# Editing an antibody Fv against centromere protein X

Target, molluscan centromere protein X (possibly one domain): MAATFKQKTVQSIMQQYFKDEKTKMNTEALSLLTEVITIFVQEAITRTAKQAKKDGEDEVTLEQFEKILPQLLLDF

Starting Fv: VH: QVQLQQSGTELKKPGASVKISCKATGYSIADYALEWIKQRPGHGLEWIGEIYPNTGLTNYNENFKGKATFTANTSSNTVYMQLSSLTSEDSAVYYCARGRRLYGFQYWGQGTLVTVSA VL: DIVMTQSQKFMSTSVGDRVSVTCKASQNVFIFLAWYQEKPGQSPKTLIYSASYRASGVPDRFTGSASGTDFTLTITNVQSEDLAEYFCQQSRGRPFTFGGGTKLEIK

Predicted structure:
């Protein structure tokens, strides 16, 4: 089981951006958003680690992340 | 308009290799992954893997590691798949496709028939 | 690997009918599910993405729906040009996998 985001954290972040205090996120929408964010982070780490290995580096750096980020963003 | 144009039919003997091209028009291959799919009659569709041409990163289905190799030439906007050590099991139609994680494979090449026979 | 199962390999229907093609995922794929149509002699074409959204140019008689790991492609008012094989495909996890396909025959 891979680590994932706590749904309450995701919910709290989203509630900071609702203009209307009555606006709520239902459980199914929250679950989907949390899953999409989780997959995005997993892809970012996996692609960055592969990029570092391809570049002959032992350490994942900002450079590797910057290389993969444009395509990662377009993939979603 | 996005189009993926594949190279033509290949007739090969067992043990040979083949290289299939997929030329994109209407977008830069540097921006999106390109997927490869195998279709044999009666066996459905099988994802072979993908390449991210701007970085050269690849992901292969475990069933095709050692069989398929992807390369790309961004200056000609073309992606290639090489199949090595061909057997009759490699006889199939091969597609290239471009997709996004939430949008499926929205653009498909026309397919390349590979026939392997003694 | 996530296994996608289309239990009906063949289906027969008539113009004007309603037909449902089913697909079951071996684990939760959320909305990472697409449906493709492959007509004889043509490459596959995306019908549905994200489980329920029609791709551009797809008639509204095609609808996708989901219940847990069970996915359904429904075709209403079937037309003769709907003669094709229909595949589901998941993109939740690699390797990306397809259902075995359902061939729709029009009487």
């Amino acid at each position: 089981m891979a680590a994932t985001f706590k749904q309450k954290t995701v919910q709290s972040i989203m509630q900071q951006y609702f203009k209307d205090e009555k606006t709520k996120m239902n459980t199914e929408a929250l679950s989907l958003l949390t899953e999409v964010i989780t997959i995005f982070v997993q892809e970012a780490i996996t692609r960055t680690a592969k990029q570092a290995k391809k570049d002959g580096e032992d350490e994942v750096t900002l450079e590797q992340f910057e290389k993969i980020l444009p395509q990662l963003l377009l993939d979603f | 308009q996005v189009q993926l144009q594949q190279s033509g039919t290949e007739l090969k003997k067992p043990g040979a290799s083949v290289k299939i091209s997929c030329k994109a028009t209407g977008y830069s291959i540097a921006d999106y992954a390109l997927e490869w799919i195998k279709q044999r009659p009666g066996h459905g569709l099988e994802w072979i893997g993908e390449i991210y041409p701007n970085t050269g990163l690849t992901n292969y289905n475990e069933n095709f590691k050692g069989k398929a190799t992807f390369t790309a030439n961004t200056s000609s906007n073309t992606v290639y798949m090489q199949l090595s050590s061909l057997t009759s099991e490699d006889s199939a139609v091969y597609y290239c496709a471009r997709g996004r994680r939430l949008y499926g494979f929205q653009y498909w090449g026309q397919g390349t028939l590979v026939t392997v026979s003694a | 690997d996530i296994v996608m199962t289309q239990s009906q390999k063949f289906m027969s229907t008539s113009v004007g009918d309603r037909v449902s093609v089913t697909c079951k995922a071996s684990q939760n794929v959320f909305i990472f599910l697409a449906w493709y149509q492959e007509k004889p002699g043509q490459s596959p074409k995306t019908l549905i993405y994200s489980a329920s959204y029609r791709a551009s140019g797809v008639p509204d008689r095609f609808t996708g729906s989901a219940s847990g790991t069970d996915f359904t492609l429904t075709i209403t008012n079937v037309q003769s040009e709907d003669l094709a094989e229909y595949f589901c495909q998941q993109s939740r996890g690699r390797p990306f996998t397809f259902g075995g396909g359902t061939k729709l025959e029009i009487k």

Numbering is sequential along each chain. H: and L: mark the binder's heavy and light chains, and unprefixed residues are the target's.

The site is mostly helical. It includes hydrophobic Leu32, Val36 and Ile39, acidic Glu35 and Glu43, basic Arg47, Lys50 and Lys54, and a terminal stretch from Lys67 to Phe76. Every structure and binding effect described here is computed, not measured.

## Trial 1: H:leucine 57 to methionine, H:leucine 102 to isoleucine, H:tyrosine 103 to leucine

Problem: How do these hydrophobic swaps in CDR-H2 and CDR-H3 fare?

Solution: Predicted affinity falls sharply. H:Leu57 lies against Arg47, Lys50 and Gln51, while the other two only graze Phe76. That makes H:57 the likeliest cause, but the variant cannot be placed reliably.

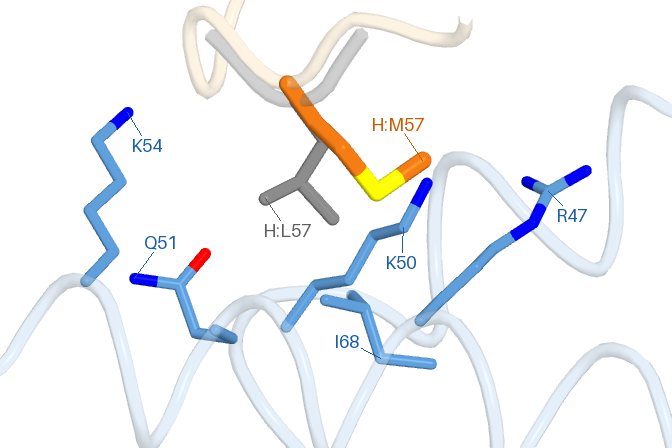
H:leucine 57 to methionine, old side chain gray and new orange, with target Arg47, Lys50 and Gln51 blue. Dashes in these pictures mark polar contacts in a single prediction; some don't hold up in repeat predictions, and the text doesn't count them.

## Trial 2: L:phenylalanine 30 to lysine, L:arginine 94 to tyrosine

Problem: What if CDR-L1 gains a charge and CDR-L3 loses one?

Solution: The pair is predicted to be tolerated, but is not kept. L:Lys30 adds a salt bridge to Glu35, while L:Tyr94 trades one with Glu43 for packing. The effects may cancel.

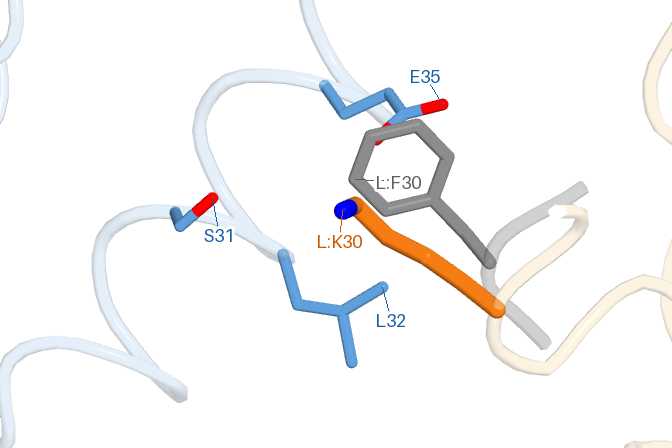
L:phenylalanine 30 to lysine, with Leu32 and Glu35.

## Trial 3: H:alanine 30 to leucine, H:arginine 100 to tyrosine

Problem: Do more hydrophobic residues suit CDR-H1 and CDR-H3?

Solution: The result is a predicted loss. Originally, the H:Ala30 backbone hydrogen-bonds to Gln71, and H:Arg100 to the Leu74 backbone. Tyrosine may fail to replace that bond, though the new pose is uncertain.

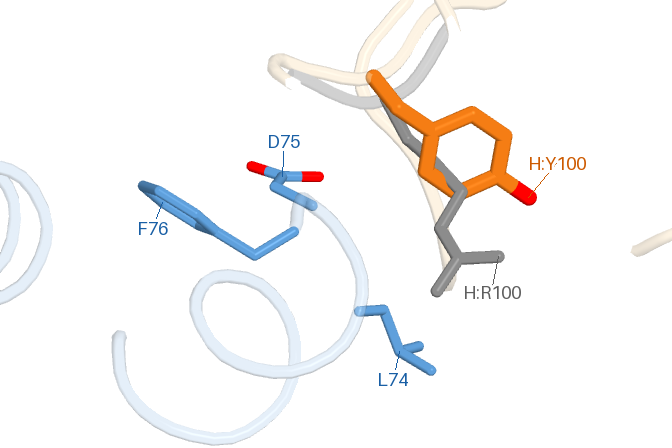
H:arginine 100 to tyrosine, with Leu74 and Asp75.

## Trial 4: H:isoleucine 29 to valine, H:leucine 57 to valine, L:arginine 92 to serine

Problem: What follows from shrinking three side chains?

Solution: A large predicted loss follows, with no dependable pose. H:Ile29 hardly meets the target, so shortening H:Leu57 or removing the salt bridge from L:Arg92 to Glu35 seems more likely responsible.

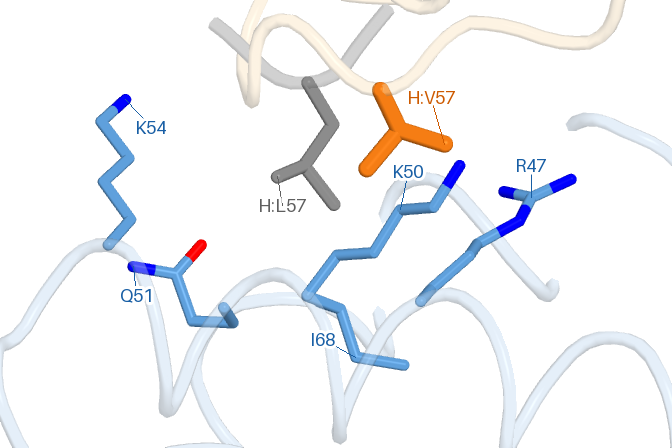
H:leucine 57 to valine, with Arg47, Lys50 and Gln51.

## Trial 5: H:arginine 101 to tyrosine, L:isoleucine 31 to valine

Problem: How does a ring in CDR-H3 combine with a smaller CDR-L1 residue?

Solution: The pair is predicted to be damaging. H:Tyr101 keeps the backbone bond to Asp75 but replaces the Glu43 salt bridge with a hydrogen bond. L:Val31 loses steady contact with Leu32. Either change could matter.

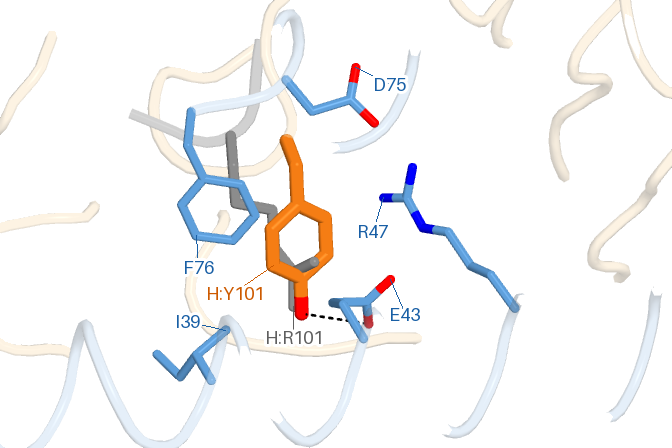
H:arginine 101 to tyrosine, with Glu43, Asp75 and Phe76.

## Trial 6: H:tyrosine 32 to arginine, H:asparagine 54 to leucine, L:arginine 94 to phenylalanine

Problem: What do these edits across three loops do?

Solution: Predicted affinity rises, and this design replaces the start as the running best. Where tyrosine made little contact, H:Arg32 rests on Leu74 and hydrogen-bonds to its backbone, with its own backbone bonding to Gln71. H:Leu54 keeps contact with Gln71 and adds Pro70.

L:Phe94 gives up the Glu43 salt bridge but removes a positive charge near Arg47. Better packing and less repulsion may both contribute, and no edit is isolated.

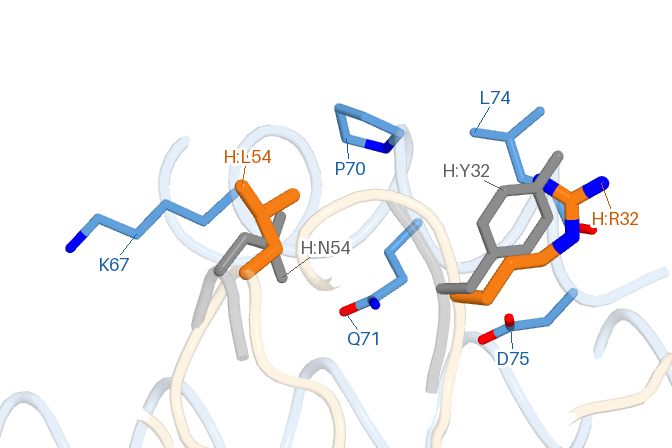
H:asparagine 54 to leucine and H:tyrosine 32 to arginine, with Pro70, Gln71 and Leu74.

## Trial 7: H:aspartate 31 to leucine, H:tyrosine 52 to lysine, L:phenylalanine 30 to valine

Problem: What comes of replacing an acid and two rings?

Solution: Predicted affinity falls steeply, and the pose is unresolved. The original residues touch Leu74, Arg47 and Glu35 respectively, and H:Tyr52 also hydrogen-bonds to Glu43. A lysine there may repel Arg47.

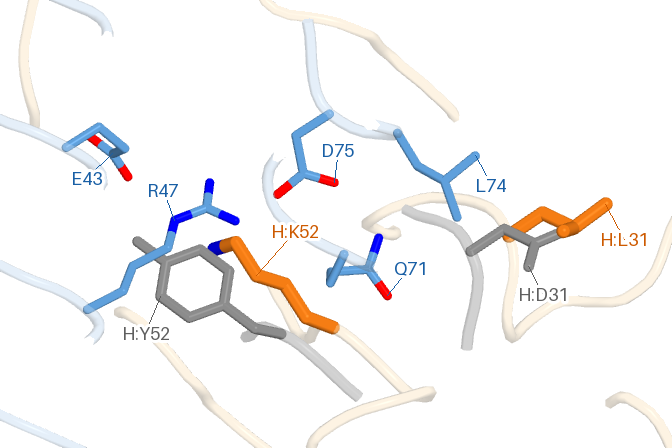
H:tyrosine 52 to lysine and H:aspartate 31 to leucine, with Glu43, Arg47 and Leu74.

## Trial 8: H:arginine 32 to tryptophan, H:leucine 57 to tyrosine

Problem: Do aromatics suit these CDR-H1 and CDR-H2 positions?

Solution: They are predicted to be severely damaging. With no reliable pose, the cause is conjecture: rings may disrupt the bonds of H:Arg32 to Gln71 and Leu74, or fit poorly where H:Leu57 lies.

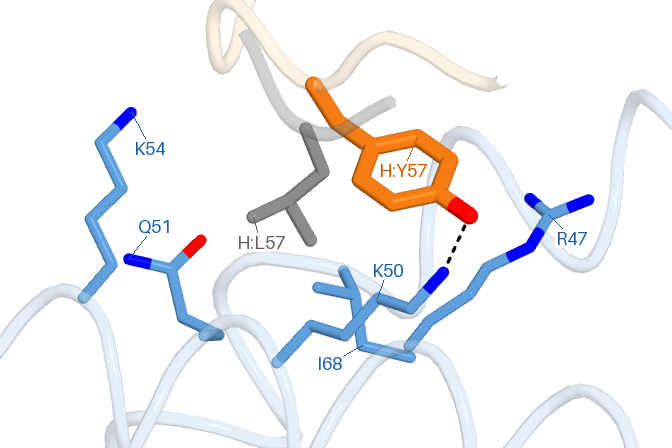
H:leucine 57 to tyrosine, with Arg47, Lys50, Gln51 and Lys54.

## Trial 9: H:glycine 56 to arginine, H:arginine 101 to leucine

Problem: What if CDR-H2 gains an arginine and CDR-H3 loses one?

Solution: Predicted affinity falls. H:Arg56, like glycine, only brushes Lys54. H:Leu101 retains the Asp75 and Phe76 contacts but cannot form a salt bridge with Glu43. As in trial 5, that charge pair appears valuable.

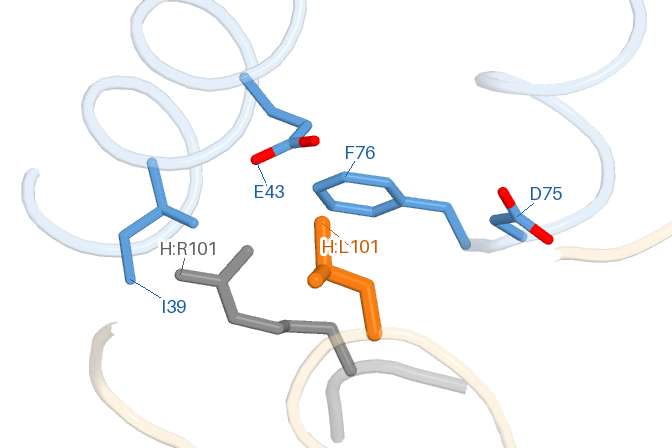
H:arginine 101 to leucine, with Glu43, Asp75 and Phe76.

## Trial 10: H:aspartate 31 to tryptophan

Problem: Does bulk matter at this CDR-H1 position?

Solution: Predicted affinity holds about level, and the running best stands. Tryptophan touches Gln71 as well as Leu74, but two backbone bonds to Gln71 disappear, perhaps offsetting the added packing.

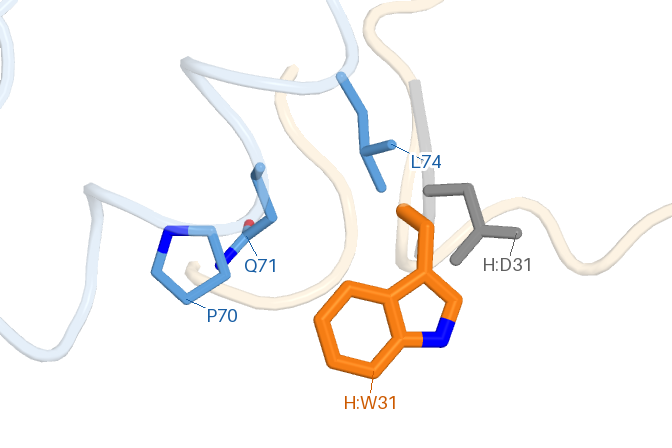
H:aspartate 31 to tryptophan, with Gln71 and Leu74.

## Trial 11: H:alanine 33 to lysine

Problem: How does a long, basic side chain fare in CDR-H1?

Solution: It is predicted to be advantageous and is carried forward. H:Lys33 keeps the backbone bond to Asp75 and now also packs against that acid. This contact, perhaps helped by opposite charges, apparently outweighs proximity to Arg47 and a lost bond from H:Arg32 to Leu74.

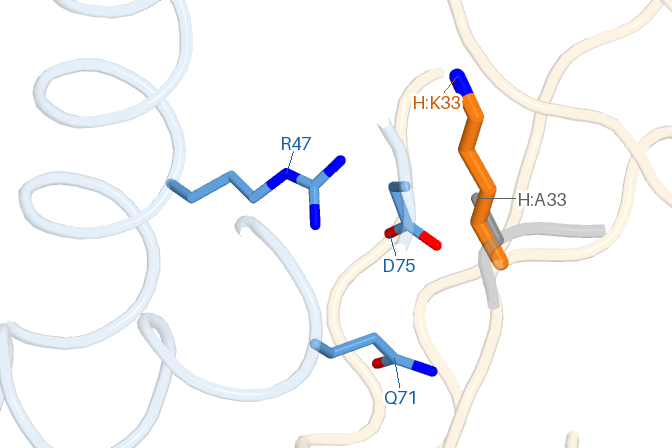
H:alanine 33 to lysine, with Arg47 and Asp75.

## Trial 12: L:phenylalanine 30 to tyrosine

Problem: What does an added hydroxyl do in CDR-L1?

Solution: Predicted affinity hardly moves, so phenylalanine stays. Both rings lie against Leu32 and Glu35, and no new contact appears.

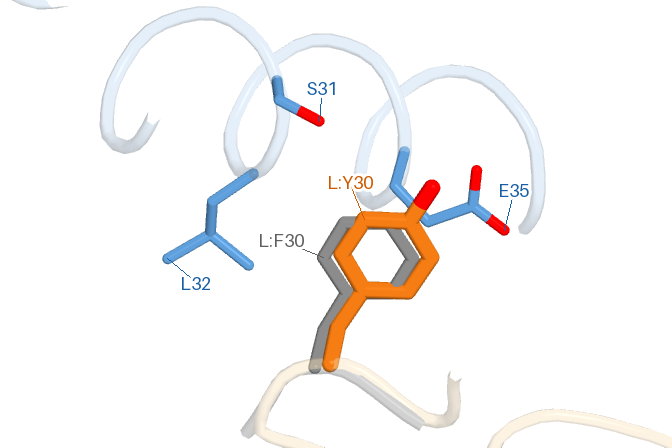
L:phenylalanine 30 to tyrosine, with Leu32 and Glu35.

## Trial 13: H:glutamate 50 to arginine, H:proline 53 to arginine, L:isoleucine 31 to methionine

Problem: How do two CDR-H2 arginines and a CDR-L1 methionine fare?

Solution: They bring a large predicted loss and no trustworthy pose. Reversing the charge of H:Glu50 near Glu43 looks attractive, so the contacts do not explain this. Losing proline might reshape the loop, or methionine might fit Leu32 less well.

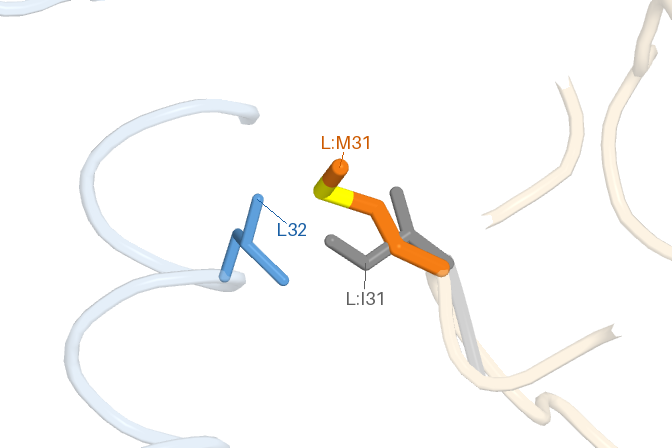
L:isoleucine 31 to methionine, overlaid on the earlier design's pose, with Leu32.

## Trial 14: H:aspartate 31 to glutamate, L:arginine 92 to proline

Problem: What do a longer CDR-H1 acid and a CDR-L3 proline do?

Solution: They give a predicted gain, and both join the running best. H:Glu31 still touches Leu74, while L:Pro92 gives up the Glu35 salt bridge. Elsewhere, H:Leu102 settles against Val36 and Ile39, and L:Phe32 shifts from Ile39 to Leu32. The benefit may come from this hydrophobic repacking, though neither edit is isolated.

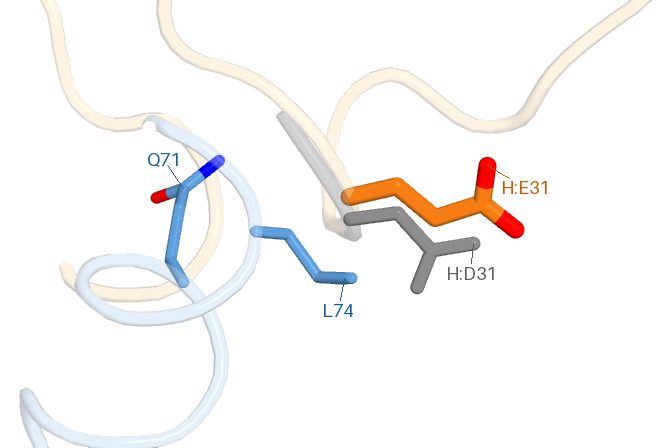
H:aspartate 31 to glutamate, with Gln71 and Leu74.

## Trial 15: H:tyrosine 52 to arginine, H:glycine 56 to serine

Problem: Does a more polar CDR-H2 suit the site?

Solution: Predicted affinity falls far, leaving the pose uncertain. H:Gly56 scarcely reaches Lys54, but H:Tyr52 rests on Arg47. As in trial 7, a positive charge there may be repelled.

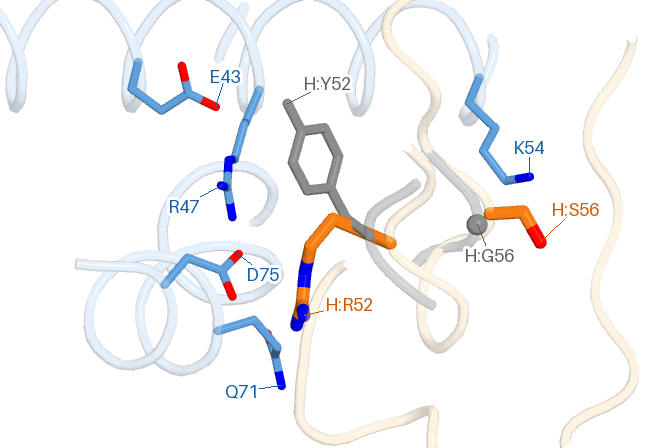
H:tyrosine 52 to arginine and H:glycine 56 to serine, with Arg47 and Lys54.

## Trial 16: L:phenylalanine 32 to leucine

Problem: What if this CDR-L1 ring becomes aliphatic?

Solution: The edit is predicted to be tolerated, but is not adopted. Leucine keeps the contact with target Leu32 and loses Val36, suggesting that a smaller hydrophobic residue suffices.

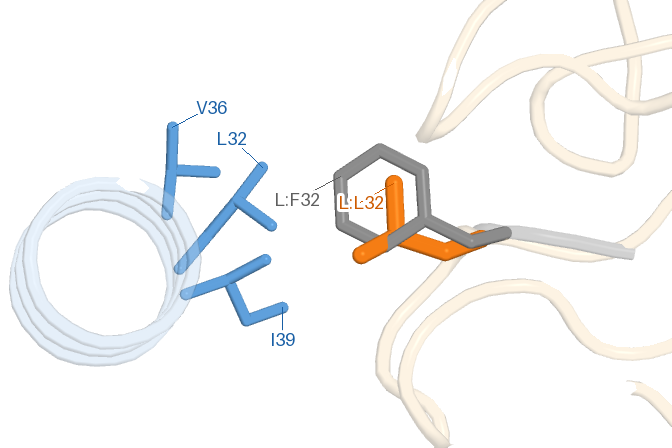
L:phenylalanine 32 to leucine, with Leu32 and Val36.

## Trial 17: H:lysine 33 to leucine, H:leucine 54 to glutamate, H:leucine 57 to phenylalanine

Problem: How do two charge changes and a new ring fare?

Solution: Together they are predicted to be strongly damaging. The original residues cover Asp75, Pro70 and Gln71, and the basic stretch. Any of these contacts could suffer, and no reliable pose shows which.

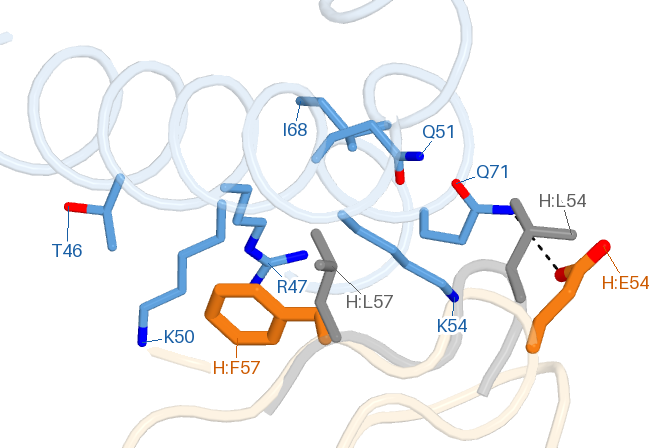
H:leucine 57 to phenylalanine and H:leucine 54 to glutamate, with Arg47, Lys50 and Gln71.

## The overall best design

The best design comes from trial 14 and carries the edits of trials 6, 11 and 14. It shows a large predicted gain over the start, with moderate confidence in its modelled interface.

Final Fv: VH: QVQLQQSGTELKKPGASVKISCKATGYSIAERKLEWIKQRPGHGLEWIGEIYPLTGLTNYNENFKGKATFTANTSSNTVYMQLSSLTSEDSAVYYCARGRRLYGFQYWGQGTLVTVSA VL: DIVMTQSQKFMSTSVGDRVSVTCKASQNVFIFLAWYQEKPGQSPKTLIYSASYRASGVPDRFTGSASGTDFTLTITNVQSEDLAEYFCQQSPGFPFTFGGGTKLEIK

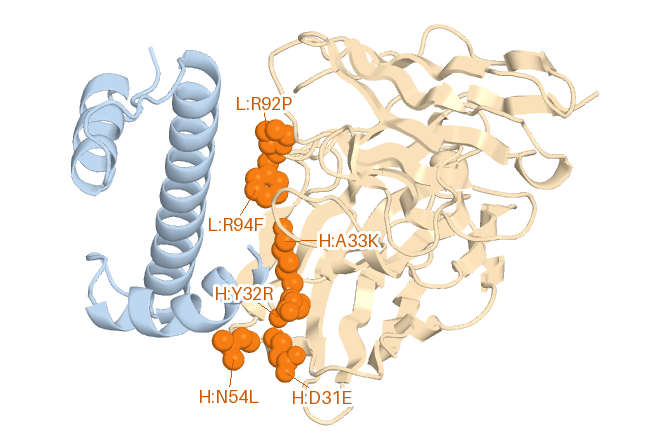
The final complex, target pale blue and binder pale orange, with side chains that differ from the start as orange spheres.

## What this target wants

Along Pro70 to Asp75, the predictions favor backbone hydrogen bonds supported by packing from H:Arg32, H:Lys33 and H:Leu54. Only the lysine's benefit is isolated. They also favor H:Arg101 paired with Glu43, and uncharged H:Tyr52 and H:Leu57 against the basic stretch.

Around Leu32, Val36 and Ile39, they favor hydrophobic side chains at H:102 and L:31, with some latitude at L:30 and L:32. The salt bridges from L:92 and L:94 appear dispensable.

The predictions argue against a positive charge at H:52, a neutral residue at H:101, and replacing H:Leu57 with methionine, valine, tyrosine or phenylalanine. Each of these cautions rests on trials with several edits.